# Designing a minibinder for Methylobacterium nitrate reductase

A helical tryptophan marks this site on nitrate reductase from Methylobacterium, whose sequence here may represent a single domain. The site also takes in basic helix residues, a partly hydrophobic sheet and several loops.

Target sequence: MAFVTLKDWRRRLAANAPHSAALKARLTPMLELGPNDCLSVSEISCGDPDCSDIETVVLVMRAGEQSRAVHIFRALREVDDADLAAACAEERQRRSAQLP

Starting binder, 83 residues: SNEDYEEEAEDIAMLTAVADRVGEYSEENGTKYTKEKFLDIVERNYDRAVEFFRERLPYRKSPKEVAEIGIEFMKEVKEDEEN

Computed backbone of the complex, before any changes:
Amino acid sequence: MAFVTLKDWRRRLAANAPHSAALKARLTPMLELGPNDCLSVSEISCGDPDCSDIETVVLVMRAGEQSRAVHIFRALREVDDADLAAACAEERQRRSAQLP
Amino acid sequence: SNEDYEEEAEDIAMLTAVADRVGEYSEENGTKYTKEKFLDIVERNYDRAVEFFRERLPYRKSPKEVAEIGIEFMKEVKEDEEN
Repeated sequence: MAFVTLKDWRRRLAANAPHSAALKARLTPMLELGPNDCLSVSEISCGDPDCSDIETVVLVMRAGEQSRAVHIFRALREVDDADLAAACAEERQRRSAQLP
Repeated sequence: SNEDYEEEAEDIAMLTAVADRVGEYSEENGTKYTKEKFLDIVERNYDRAVEFFRERLPYRKSPKEVAEIGIEFMKEVKEDEEN
């Protein structure tokens, strides 16, 4: 646990709950996820003294596939439509590369 | 390094997915294994949690299965704490 503090993680989960729920609701149809798929959206800050960056990580867990994480280098509340479109495009590209 | 940060960020995202599913499952079924209890246990047992879930989550997991795996972790830790 060198770069992220657990107290910051829990605080961000609580503070961001409505925004993360809204992003999940938007991403679900964009990624064509069904009821057997899982999606998480987490805001993660760099805990390293040399780093003050913040990011949003979208973890896509499709049934029967390996999980894939897409990194959006913005605070969760600052994620915009272009960021979401880019994240979905990246997930689709990585998924396509893993399928025969 | 950037690789260590990215790995830790993805581990946290994984734990967030489990926490969310545990919370939803608890609200739907009224179990005592709440999201807050999960977060409490993970906070005390972070490295153990990462190892446990990395082994169990890469394949074929529905929201219910993710929640059940999270509950399984909590039961295992509580048994150890009681002995």

All structures and outcomes here are computed, and none comes from an experiment. Each trial edits the best binder so far, called the baseline, and is compared with it. Edits carry forward only where stated, and residues belong to the binder unless marked as the target's.

## The target's helix and flanking loops

Problem: What do E10D and L39K do?

Solution: The design is predicted to bind far worse. E10 hydrogen-bonds to target H71, and L39 rests against target W9, R10 and L13. The variant cannot be placed reliably, but a shortened acid and a positive charge beside target R10 are both plausible causes.

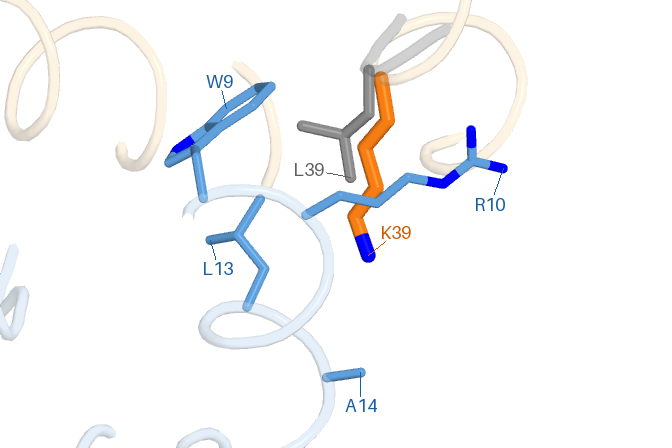
L39K beside target W9, R10 and L13, with the old side chain gray, the new one orange and target residues blue. Only one of the repeated predictions is pictured each time, with dashes for its possible hydrogen bonds; some don't hold up in repeat predictions, and the text doesn't count them.

Problem: How do E43D and L57K fare?

Solution: Predicted binding is far weaker, with no dependable placement. In the baseline, E43 forms a salt bridge with target R10 and L57 touches target M61. Aspartate may fall short, and lysine may suit methionine poorly.

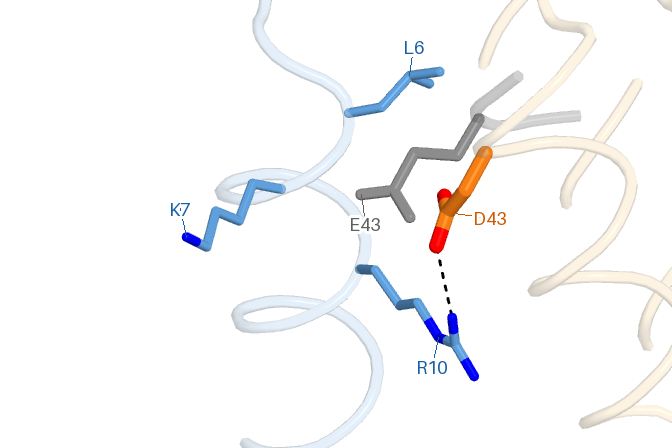
E43D near target L6, K7 and R10.

Problem: What follows from E36K, L39Y and K61N?

Solution: The set is predicted to be neutral. K36 replaces a salt bridge to target R10 with a like charge, Y39 keeps leucine's partners, and N61 gains hydrogen bonds to the backbone of target R62 and E65. Gains and losses may cancel.

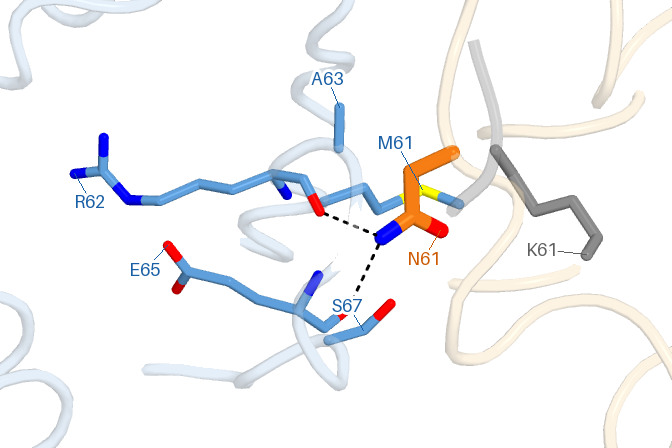
K61N among target M61, R62 and E65.

## The face of the target's sheet

Problem: What happens with I12M and A13V?

Solution: The pair is expected to hurt. M12 trades target V4 for L6, while V13 adds contact with target S40, S42 and L59. R21 and V42 lose their contacts, so the extra bulk may disturb the fit elsewhere.

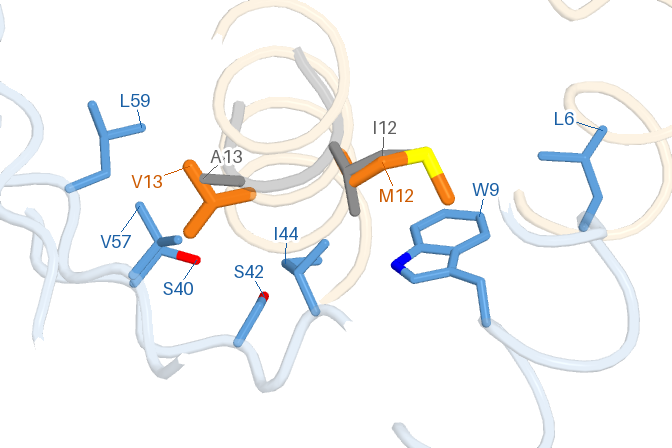
A13V and I12M against target W9, S40, I44 and V57.

Problem: And S1N, A13L and Y46L?

Solution: This variant is predicted to bind much worse. N1 has no steady partner, and L46 still meets target L6. L13 reaches target L59 but loses the backbone hydrogen bond to target S40, and E10 lets go of target A69 and H71. Leucine may wedge the first helix off the sheet.

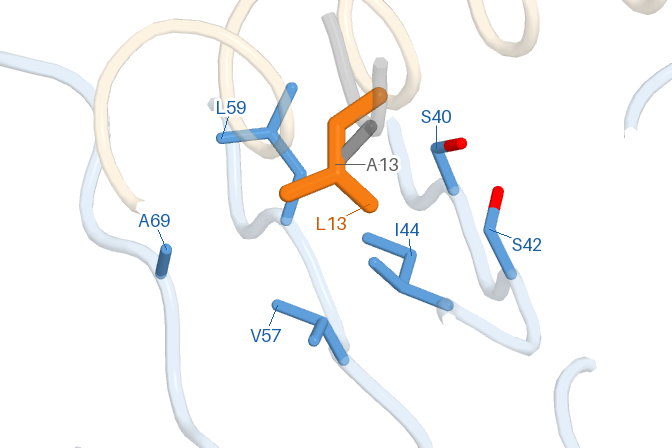
A13L over target S40, V57 and L59.

Problem: What comes of A13Y, L39V and P63F?

Solution: They are predicted to be strongly deleterious. The binder shifts: Y13 loses the bond to target S40, V39 no longer reaches target L13, and F63 only grazes target N36 where proline lay along N36 to C38. Crowding at position 13 may contribute, though no edit is isolated.

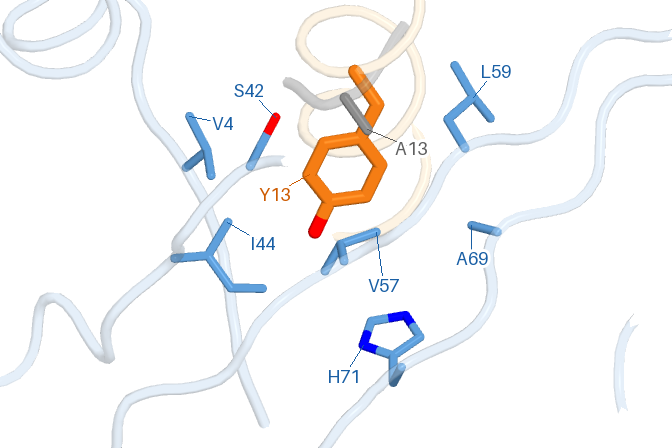
A13Y with target I44, V57 and L59.

## Loop contacts and charged edges

Problem: What does R60P do alone?

Solution: Predicted binding is about the same. Arginine only brushes target G64, whereas proline lies against target M61, Q66 and S67, but the added contact brings no clear benefit.

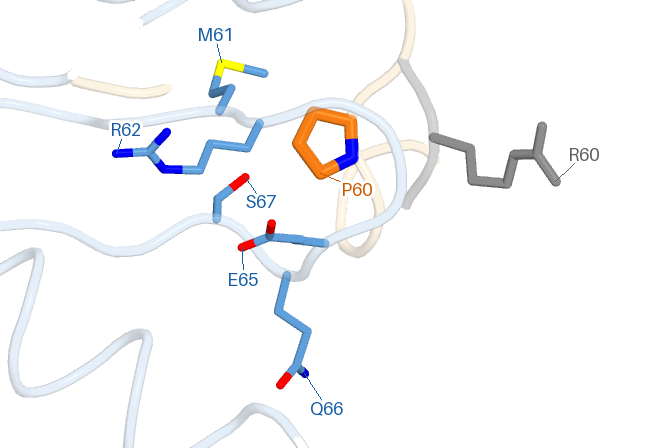
R60P near target M61, Q66 and S67, with the old binder overlaid on the new pose.

Problem: How does E43K fare?

Solution: It is expected to hurt. K43 touches target W9 but gives up target L6 and the salt bridge to target R10. Since the edit stands alone, it suggests that this basic patch prefers an acidic partner.

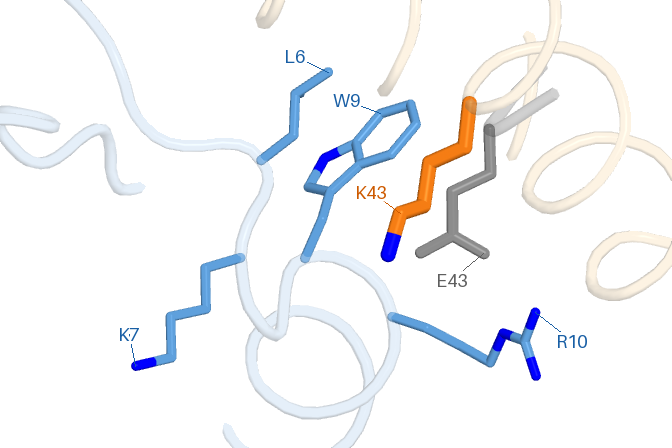
E43K beside target L6, W9 and R10.

Problem: What about E8L, I12Y and L39E?

Solution: Predicted binding is much weaker. L8 cannot make glutamate's hydrogen bonds to the backbone of target F3 and V4. Y12 bonds to target V4 and E39 pairs with target R10, but Y5, T16 and E36 each lose a polar interaction. The new bonds apparently do not compensate.

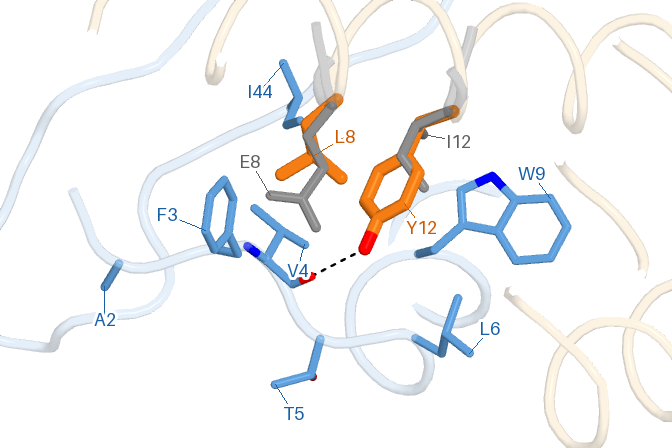
I12Y and E8L with target F3, V4, W9 and I44.

## The sheet and its surroundings

Problem: What do A9V, P58Q and R60P do together?

Solution: The design is predicted to bind better and becomes the baseline. V9 keeps target I44 and adds V57, Q58 has no steady partner, and P60 lies along target A63 to E65. R60P alone is neutral, so fuller hydrophobic packing by valine is a plausible, unproven explanation.

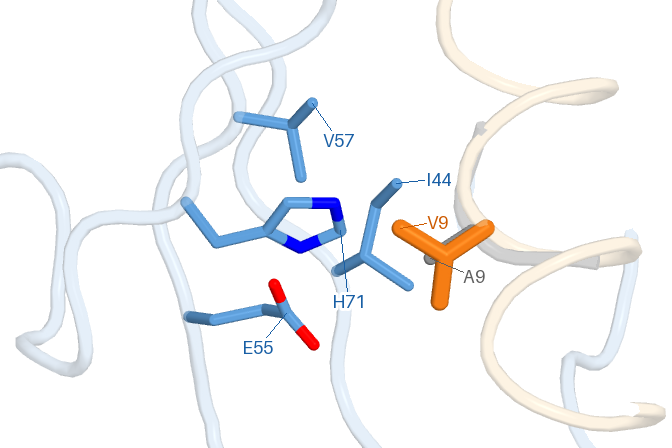
A9V facing target I44, V57 and H71.

Problem: What results from E6Q, A13G and E43K?

Solution: The combination is expected to hurt badly, and its placement is uncertain. E6 only skims target H71, but A13 sits against target V57 and L59, and E43 pairs with target K7 and R10. Losing alanine's methyl group may compound a charge reversal that is unfavorable alone.

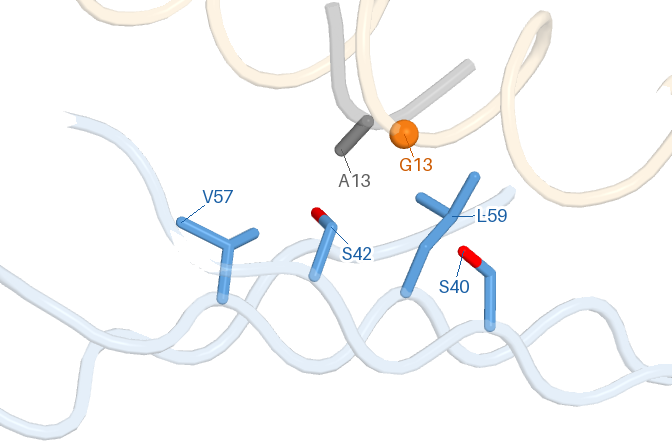
A13G over target S40, V57 and L59.

## The target's N-terminus and adjoining helix

Problem: Does Y46F matter?

Solution: It is predicted to be neutral. Both rings contact target M1 and L6, suggesting that the tyrosine hydroxyl contributes little.

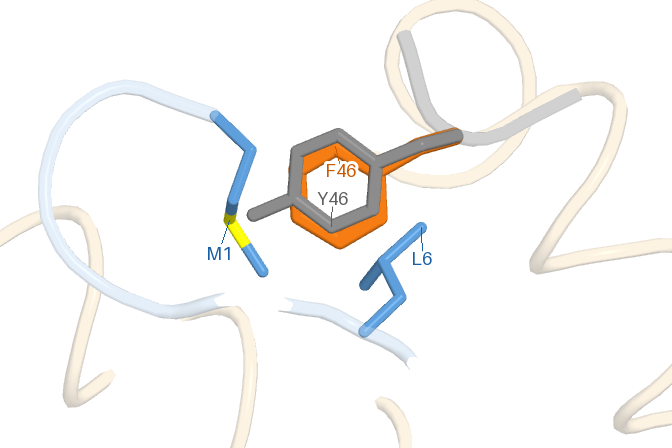
Y46F beside target M1 and L6.

Problem: How do D4I and D40Q fare?

Solution: The pair is predicted to bind worse. Position 4 touches target F3 either way, while Q40 stays beside target R10 without the salt bridge. That lost charge pairing is the likelier cause.

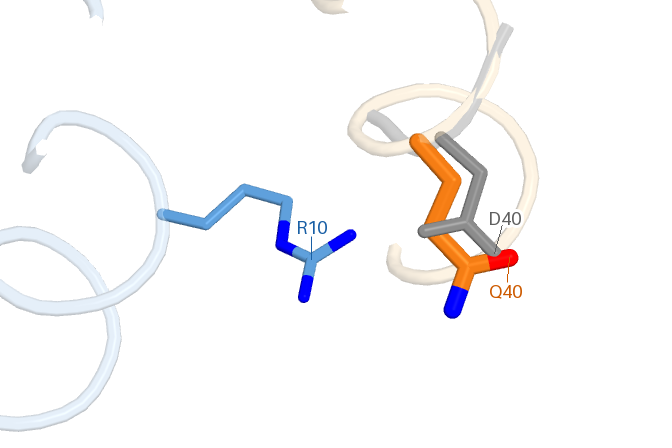
D40Q next to target R10.

Problem: What does E8Y do?

Solution: The edit is predicted to be deleterious. Glutamate hydrogen-bonds to the backbone of target A2, F3 and V4, whereas tyrosine keeps only the V4 bond. E10 also loses its bond to target H71. A carboxylate seems better suited to holding this stretch of backbone.

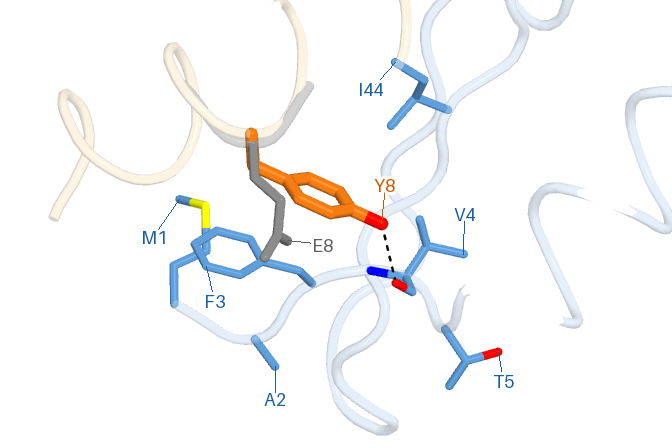
E8Y along target M1, A2, F3 and V4.

## The hydrophobic center and outer loops

Problem: What happens with V9L, I12V and P60Y?

Solution: Predicted binding is essentially unchanged. L9 adds target E55 and H71, V12 loses target V4, and Y60 gives up proline's hold on the target loop. These changes may offset one another.

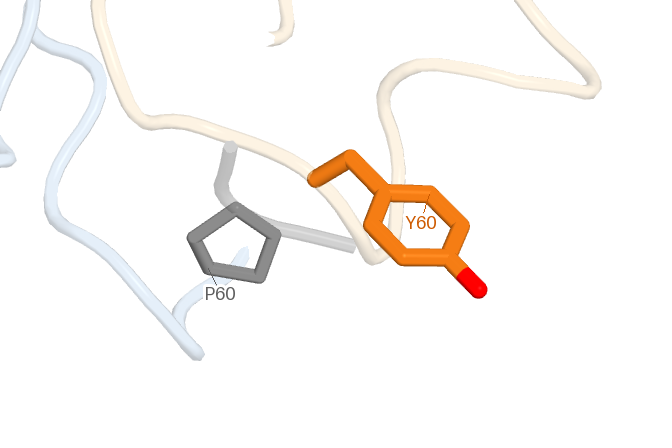
P60Y, with the old binder overlaid on the new pose and no target residue close enough to draw.

Problem: And I12L alone?

Solution: It is expected to help, and it joins the baseline. Leucine keeps target V4, W9 and I44 and adds M1, while Y59 regains target Q66. The two side chains are the same size, so leucine's branching probably fits this pocket better.

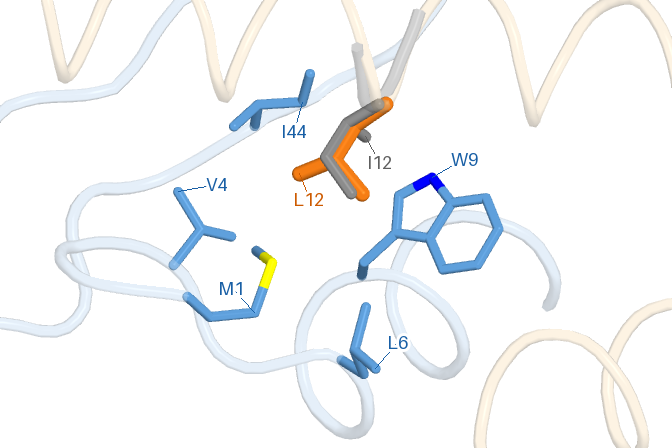
I12L among target M1, V4, W9 and I44.

Problem: What follows from D4S, D20S and P63I?

Solution: Predicted binding is weaker. S4 still meets target F3, but S20 loses the salt bridge to target K24, although E24 forms one instead. I63 gains a backbone bond to target N36 while releasing target P35 and D37. Either loss could matter.

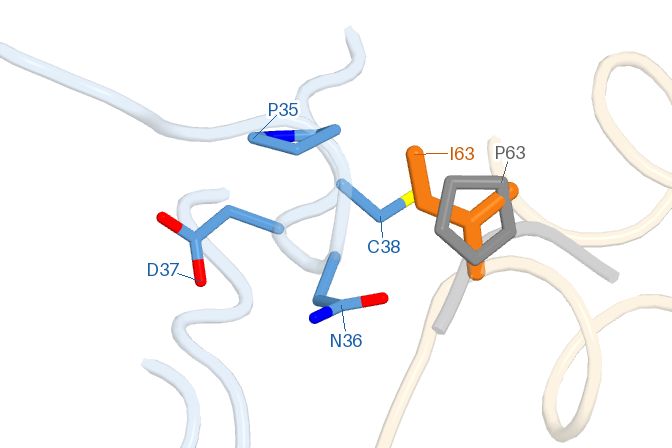
P63I by target P35, N36, D37 and C38.

Problem: What do D4L and L12F do?

Solution: This design is predicted to bind worse. L4 leaves target F3, F12 swaps target M1 for L6, and E8 loses its bond to target A2. The ring may unsettle the target's N-terminus, though D4L could share the blame.

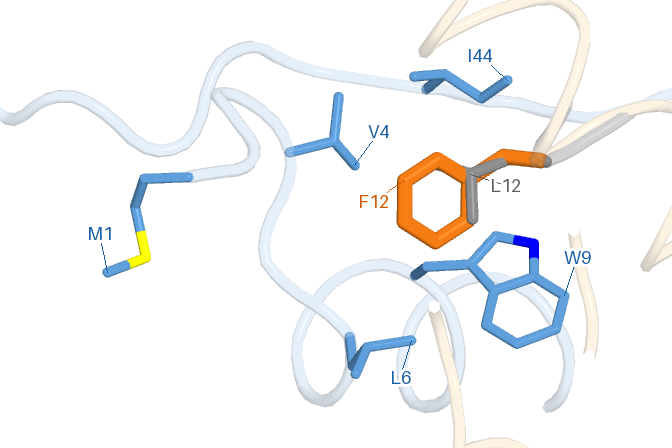
L12F among target M1, V4, L6 and W9.

Problem: How do Y46P and P60R fare?

Solution: They are predicted to be beneficial, and both are kept. P46 retains target L6 but not M1, and the restored R60 loses proline's contacts with target M61 and G64. Neighboring K61 now touches target M61 and hydrogen-bonds to target S67 and the backbone of target E65. A rearranged binder loop may explain the gain, which the edited residues' own contacts do not.

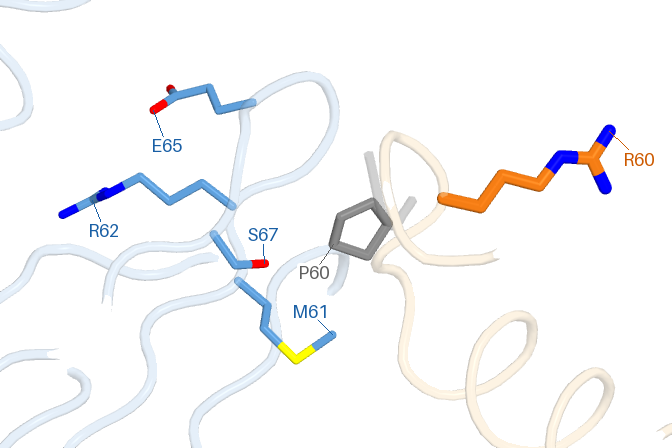
P60R near target M61, E65 and S67.

## The whole interface

The best design carries A9V, I12L, Y46P and P58Q. It is predicted to bind far better than the start, with a confidently modelled interface.

Final sequence: SNEDYEEEVEDLAMLTAVADRVGEYSEENGTKYTKEKFLDIVERNPDRAVEFFRERLQYRKSPKEVAEIGIEFMKEVKEDEEN

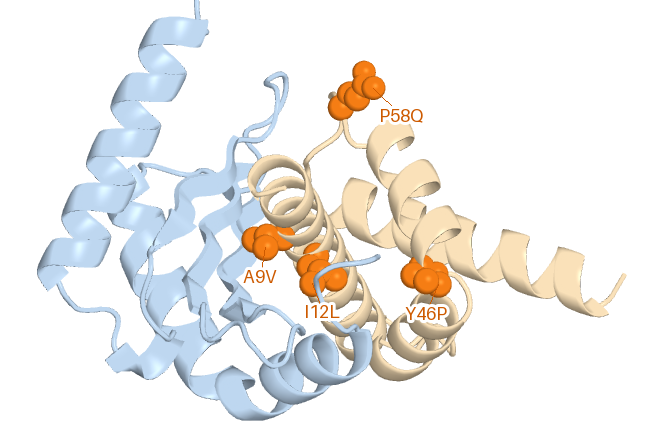
The final complex, with the target pale blue, the binder pale orange and side chains that differ from the start as orange spheres.

The predictions favor a first helix with modest hydrophobic side chains: leucine at 12 against target V4, W9 and I44, valine at 9 over the sheet, and alanine at 13 close to target S40 and V57. L15, T16 and L39 also surround target W9.

Around this center they favor acids: E8 for the target's N-terminal backbone, E10 for target H71, D20 for target K24, and D40 and E43 for target R10. Single edits support L12, E8 and E43, while the other preferences rest on combined edits. K61 and P63 meet the outer loops, and position 46 needs no aromatic ring.

The predictions argue against removing the carboxylate at 8 or reversing the charge at 43. More tentatively, they disfavor enlarging or shrinking A13, an aromatic ring at 12, a charge at 39, and bulky replacements for P63.